The starting design is a 122-residue nanobody modelled against a largely helical surface of 30S ribosomal protein S9 from Candidatus Parvarchaeota. All structures and binding effects described here are computed predictions, not measurements.

Target sequence: MSKVNVFTAKRKTTVARGVIEQGDGSVYINSKSLDAYNDKLFKMMVTEPIILSGDTYKKYSFKIFVTGGGNMARATAVRAVIAKALSSKEKSLRKVFLSYDRTLLVDDKRVTEPQKPYRSAARALKQTSYR

Starting nanobody: DVQLVESGGGLVQPGGSLRLSCAASGRTDSILYMGWFRQAPGKEREFIGAINWDDGRTYYALSEKGRFTISRDNSKNTLYLQMNSLRPEDTAVYYCAAVASDSPASGLFAYWGQGTLVTVSS

Predicted structure:
């Protein structure tokens, strides 16, 4: 029995989490349709992996929740969740995303102040319930 | 309210080259991306690539391995597709399309041209 896969992307204080399901190409971010967002740059960045997928994204719908950070960090995290989710469903897209921009699938290379190194070590030993 | 008009299609021999143009008019300040699609007879429409209308960064479908180049001329609001080393399987109707910020749909490309036919045949 499969369980729902949650895709996660982080940049600085920004964390995005999302799921992919069968659908019609709709993208919801914090319960709001991408079409309803006013910020042109935010929409352009979030749209990027969808552009690269051609028509593949139309088979799916995305529900994404993002917290923290500024508008650009949020857009970067959200687009990475979309790219990871699409790559999990369509293996051929992984090569496309990596050839274009590795930060779509892997940790962002920082041009800003680095994160403090101790933030994740303590949590590596914690377990949440799998129920 | 973006209108797109393609031109430059025609008959070309295998190995030849052709440049398609797409003139955009109307509310061109709303354009986020412009792109090219094609549809061969009896086949599904196929994405070729796109260009970010602000910074000019190009995006290509994996199947397009260097024979096609997308470019733009912002002063003329014109998108180009340079096609080289053409093959008979490139025969299709080629469509220009745009993603705009003022579209109410979640659909990516909301505006489409009428298409221009490219035939690659000896």
């Amino acid at each position: 029995m499969s369980k729902v896969n949650v895709f996660t992307a982080k940049r600085k204080t920004t964390v995005a989490r999302g799921v992919i399901e069968q659908g019609d190409g709709s993208v919801y971010i914090n319960s709001k349709s991408l079409d309803a967002y006013n910020d042109k740059l935010f929409k352009m960045m979030v749209t990027e992996p969808i552009i690269l997928s051609g028509d593949t994204y139309k088979k799916y719908s995305f529900k994404i929740f993002v917290t923290g950070g500024g508008n650009m960090a949020r857009a970067t995290a959200v687009r990475a969740v979309i790219a990871k989710a699409l790559s999990s469903k369509e293996k051929s897209l992984r090569k496309v995303f990596l050839s274009y921009d590795r930060t779509l699938l892997v940790d962002d290379k920082r041009v800003t102040e680095p994160q403090k190194p101790y933030r994740s070590a303590a949590r590596a030993l914690k377990q949440t319930s799998y129920r | 309210d973006v209108q797109l008009v393609e031109s430059g299609g025609g008959l070309v021999q295998p190995g030849g080259s052709l440049r398609l143009s797409c003139a955009a008019s109307g509310r061109t300040d709303s354009i986020l991306y412009m792109g090219w699609f094609r549809q061969a007879p009896g086949k599904e429409r196929e994405f070729i690539g796109a260009i970010n209308w602000d910074d000019g960064r190009t995006y290509y479908a994996l199947s397009e391995k260097g024979r096609f180049t997308i470019s733009r001329d912002n002063s003329k609001n014109t998108l180009y597709l340079q096609m080289n080393s053409l093959r008979p399987e490139d025969t299709a109707v080629y469509y220009c399309a745009a993603v705009a910020s003022d579209s109410p749909a979640s659909g990516l490309f909301a505006y489409w041209g009428q298409g221009t036919l490219v035939t690659v045949s000896s």

Numbering runs sequentially along each chain and follows no antibody scheme. In CDR1, D29, L32 and Y33 sit over target K40, M44, T47 and I51. CDR2 places D54 against target M44, and R57 and Y59 against target E48 and Y100. In CDR3, S101 and L108 form backbone hydrogen bonds to target K43 and Y57, respectively, while L108 and F109 lean on target I51. From the framework, F47 reaches target I51 and G54, and L62 meets target V96. Each mutant is built on and compared with the current lead, initially this design.

The first mutant, Y33->L/D54->K/Y59->W, ranks far lower. In the lead, binder Y33 hydrogen-bonds to the backbone of target M44, binder D54 rests against the same methionine, and binder Y59 hydrogen-bonds to target E48 and Y100. The mutant lacks both tyrosine hydroxyls, but it cannot be placed reliably on the target, and the loss cannot be assigned to any one substitution.

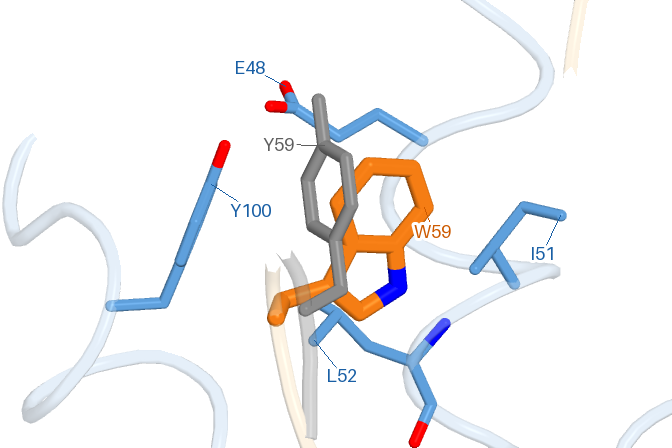
Y59->W is laid onto the earlier pose, with the old side chain gray, the new one orange, and target E48, I51, L52 and Y100 blue. Each close-up shows one of several predicted models, with close polar atoms joined by dashes; only those that persist from model to model count as bonds in the text.

Y33->S/N52->D/F109->K also brings a large predicted loss. It removes two aromatic rings that lie on target I51 and puts a charge at binder position 52, which only grazes target M44 in the lead. Stripping nonpolar cover from these residues is a plausible cause, although the new pose is uncertain and the three effects cannot be separated.

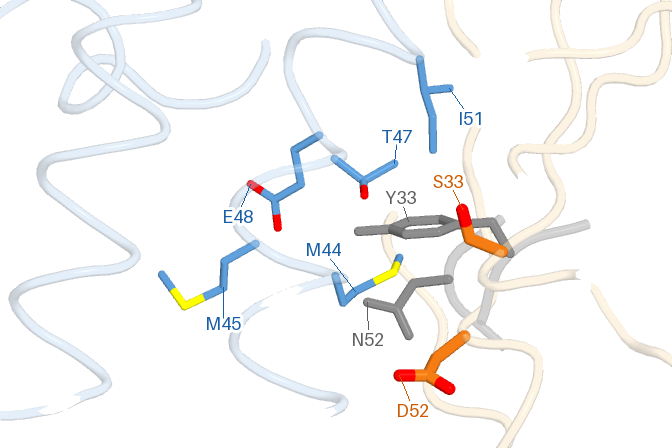
Y33->S and N52->D are shown with target M44, M45, T47, E48 and I51.

With Y59->D alone, the design ranks far lower. Besides its hydrogen bonds, the tyrosine lays its ring against target E48, I51, L52 and Y100, whereas the mutant has no dependable pose. Aspartate is probably too short and polar for this site, and it would bring a negative charge toward target E48.

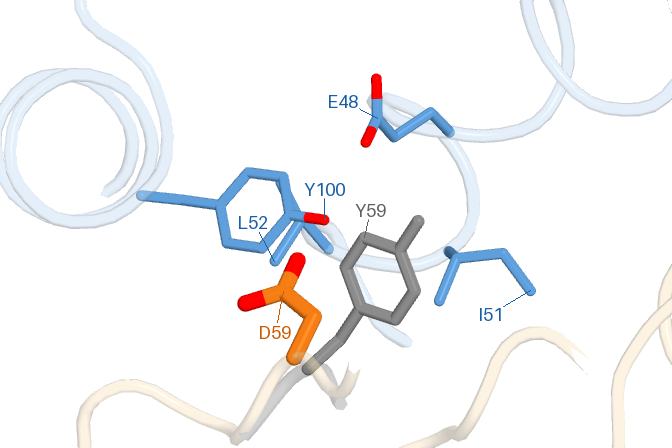
Y59->D is overlaid on the earlier pose beside target E48, I51, L52 and Y100.

A predicted loss follows from Y59->R/S106->H/F109->L as well. Arginine could in principle pair with target E48, but it is an unlikely substitute for a ring lying on I51 and L52. The other changes affect binder F109, also on target I51, and binder S106, at the fringe of target G25 and S26. The placement is again too doubtful to interpret, and the starting design remains the lead.

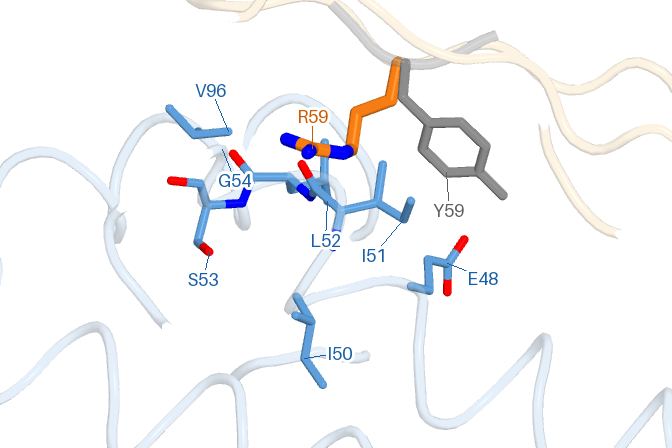
Y59->R is superimposed on the earlier pose among target residues including E48, I51, L52 and V96.

S101->L ranks higher and becomes the current lead. The serine offers only a backbone hydrogen bond to target K43; leucine keeps it and adds packing against target K40. A lysine has a long hydrocarbon stem beneath its charged tip, and covering that stem may explain the gain. Elsewhere, binder R57 is no longer close to the similarly charged target R79, and binder L108 loses its contact with target I51.

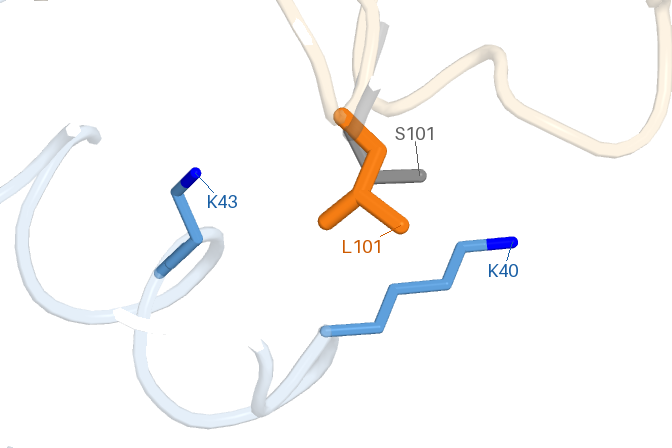
S101->L appears next to target K40 and K43.

Adding G107->N gives a predicted gain, and the substitution is carried forward. Glycine makes only glancing contact with target Y57, whereas asparagine hydrogen-bonds to target K58. A neutral amide suits a lysine neighbour, and this added polar contact is the likely benefit.

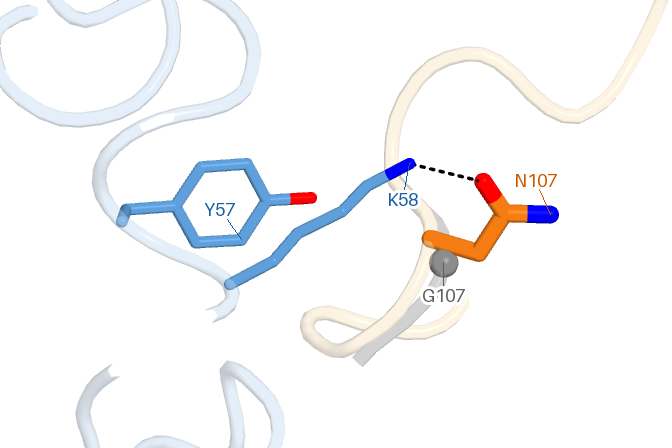
G107->N is drawn with target Y57 and K58.

The neighbouring substitution S106->D ranks lower. The serine lies loosely beside target D24, G25, S26, Y57 and K58. Aspartate settles against G25 but brings its carboxylate near that of D24, so repulsion probably outweighs the extra packing.

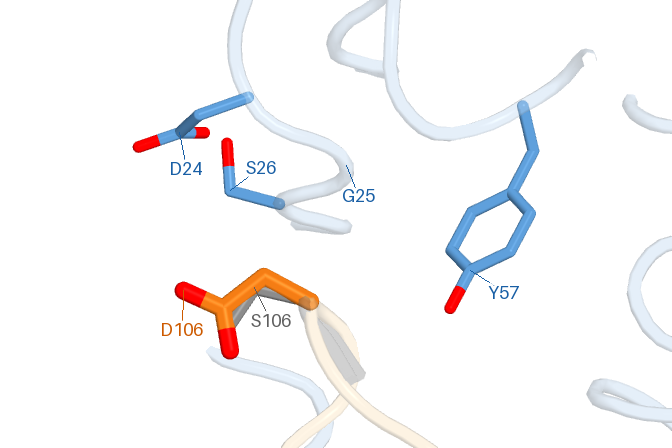
S106->D is shown beside target D24, G25, S26 and Y57.

For A105->D, the result is a predicted loss. In the current lead, the alanine touches target V27 and L34, and its backbone hydrogen-bonds to target D35 and Y57. Aspartate makes new hydrogen bonds to target S33 and the backbones of V27 and L34, yet gives up the bond to Y57 and sits near the negative charge of D35. Additional hydrogen bonds apparently do not repay the cost of placing an acid in a partly nonpolar site beside another acid.

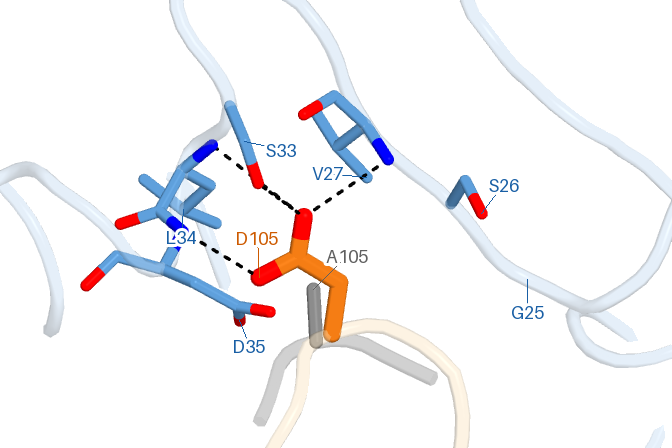
A105->D is seen with target G25, S26, V27, S33, L34 and D35.

I31->W, in CDR1, leaves the ranking about the same and is not kept. Isoleucine and tryptophan both merely brush target K40, so the larger side chain seems to find no further surface to cover.

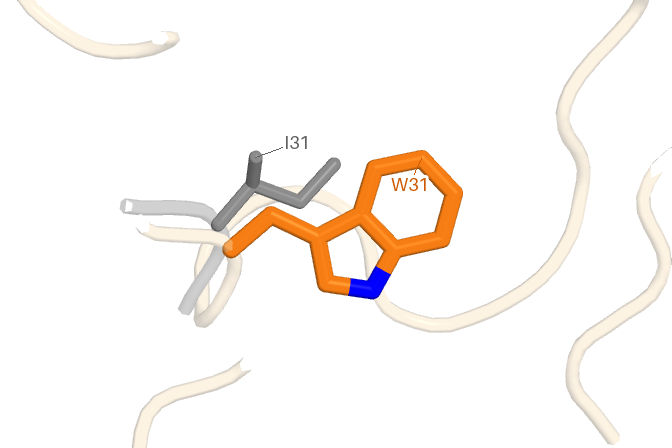
I31->W is shown with no target residue near enough to draw.

In CDR2, R57->N ranks lower. The arginine of the current lead lies against target Y100 and hydrogen-bonds to its backbone, while asparagine holds no consistent contact with the target. Its shorter reach fits the lost contacts, though these need not be what determines the ranking.

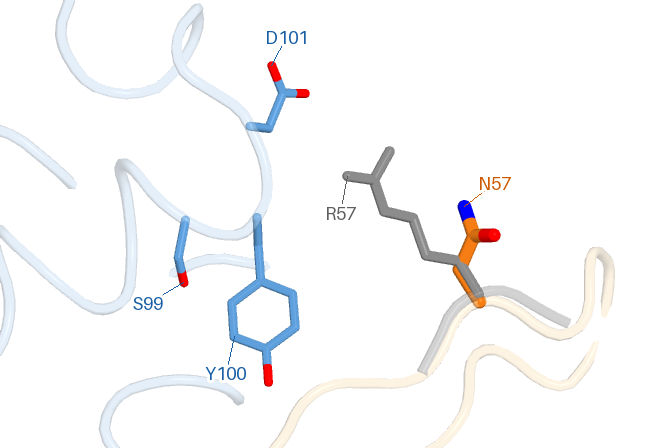
R57->N is pictured with target S99, Y100 and D101.

R57->I comes out roughly level with the lead, which keeps its arginine. Isoleucine gives up the contacts with target Y100 just as asparagine does. Those contacts therefore appear dispensable, and they do not explain why the two replacements fare differently.

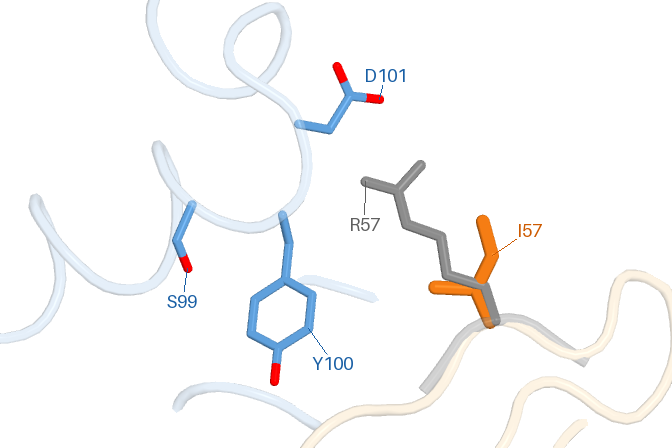
R57->I is pictured with target S99, Y100 and D101.

Back in CDR3, S106->P yields a predicted gain and joins the lead. Contacts change little: proline, like serine, only skims target D24, G25, S26, Y57 and K58, with D35 now also nearby. Proline may favor a suitable loop shape, or a less polar residue may simply suit the position, but the contacts do not settle the matter.

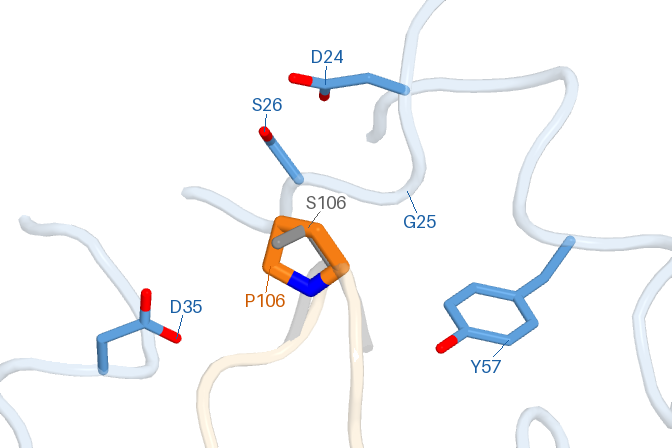
S106->P is displayed alongside target D24, G25, S26, D35 and Y57.

P106->I makes no appreciable difference to the ranking, so proline stays. Isoleucine rests more fully against target D24, G25 and S26 without any predicted advantage. The tie suggests that the proline ring is not essential and that another nonpolar side chain can serve equally well.

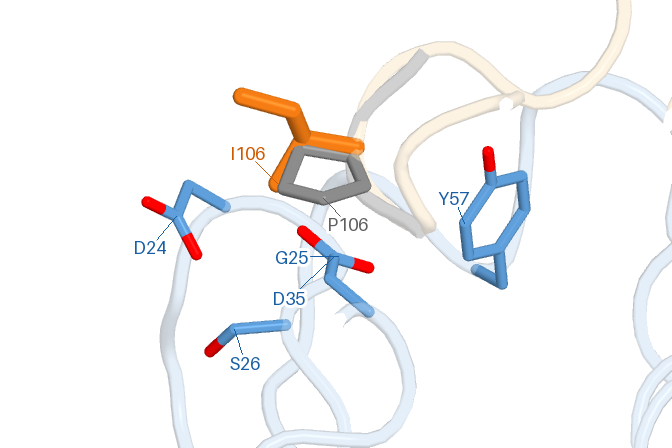
P106->I is displayed alongside target D24, G25, S26, D35 and Y57.

The reversion L101->S ranks far lower. Leucine by now lies against target N38, K40 and K43, and serine retains only the backbone hydrogen bond to K43. A new backbone bond from binder P106 to target Y57 does not make up the difference. Because both residues bond to K43, the comparison points to side-chain packing as the contribution of leucine.

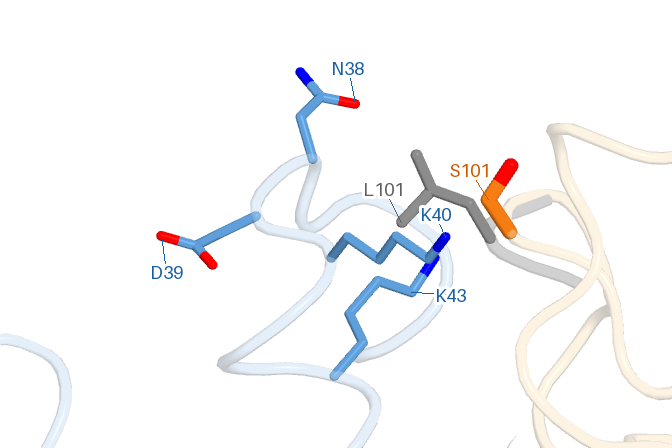
L101->S is shown against target N38, D39, K40 and K43.

A105->G produces a predicted loss. Glycine keeps the backbone hydrogen bond to target D35 but loses both the packing on target V27 and the bond to target Y57, although binder Y33 gains contact with target T47. The alanine methyl group probably helps to occupy the site, and it may also restrain the loop.

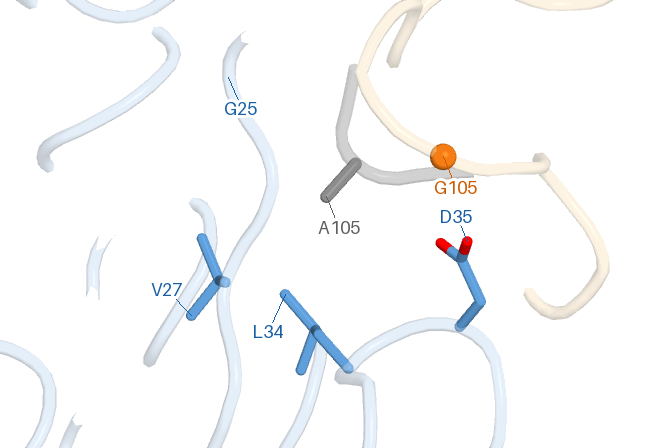
A105->G is drawn with target G25, V27, L34 and D35.

At the same position, A105->K ranks lower too. Lysine might be expected to pair with target D35, yet it hardly contacts that residue and retains neither the packing nor the backbone bonds of alanine. Binder D29 also loses its backbone bond to target K40. Taken with the aspartate result, this suggests that the site accommodates neither charge well.

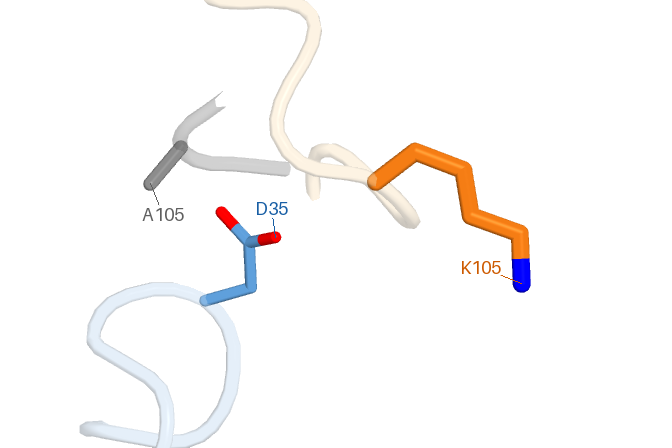
A105->K is shown near target D35, with the old binder laid onto the new pose.

D29->E/A105->L/P106->W ranks higher, and all three substitutions are retained. Binder L105 preserves the backbone bonds to target D35 and Y57 while extending its packing from V27 to S26, L34, D35, I50 and Y57. Binder E29 makes the same backbone bond to target K40 as its predecessor, and W106 only grazes target K58. Elsewhere, binder R57 gains a salt bridge to target D101, while binder Y59 loses contact with target E48 and binder L108 with target I50. Leucine filling a largely nonpolar site is the most evident explanation, but no mutant tests it alone.

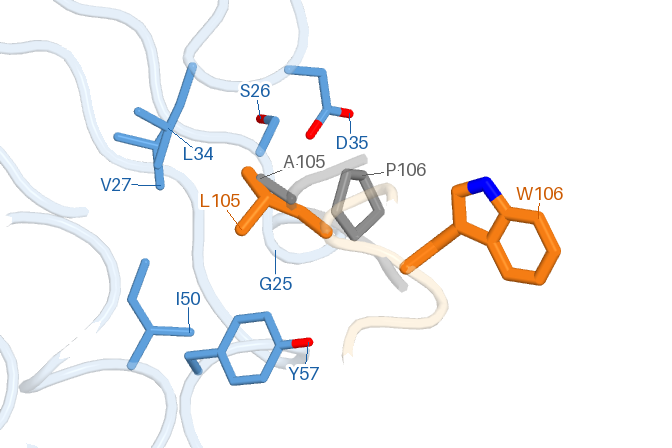
A105->L and P106->W appear with target G25, S26, V27, L34, D35, I50 and Y57.

This mutant is the best of the series. It carries D29->E/S101->L/A105->L/S106->W/G107->N relative to the start, ranks far higher than that design, and has a confidently predicted interface.

Final nanobody: DVQLVESGGGLVQPGGSLRLSCAASGRTESILYMGWFRQAPGKEREFIGAINWDDGRTYYALSEKGRFTISRDNSKNTLYLQMNSLRPEDTAVYYCAAVALDSPLWNLFAYWGQGTLVTVSS

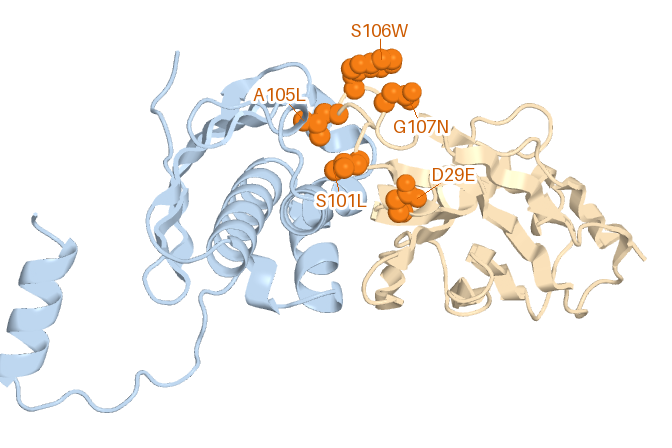
The whole final complex is shown with the target pale blue, the binder pale orange and the side chains that differ from the start as orange spheres.

Against this target, the predictions favor nonpolar packing supported by backbone hydrogen bonds. In CDR3, leucine at binder position 101, covering target N38, K40 and K43, has the firmest support, since it is tested in both directions. Binder position 105 appears to need an aliphatic side chain against target V27, with leucine also reaching L34, I50 and Y57, and binder L108 adds packing on target T47 and Y57. Proline or isoleucine is preferred to serine at 106, and tryptophan is accommodated in combination. Asparagine is preferred to glycine at 107, although its bond to target K58 is not among the final contacts.

Outside CDR3, the predictions favor keeping binder Y59 on target I51, L52 and Y100 and, on less direct evidence, binder L32 and Y33 around target M44. Binder position 31 tolerates tryptophan, and 57 tolerates isoleucine. The changes they disfavor are aspartate at 59, asparagine at 57, serine at 101, glycine or a charged residue at 105, and an acid at 106 beside target D24.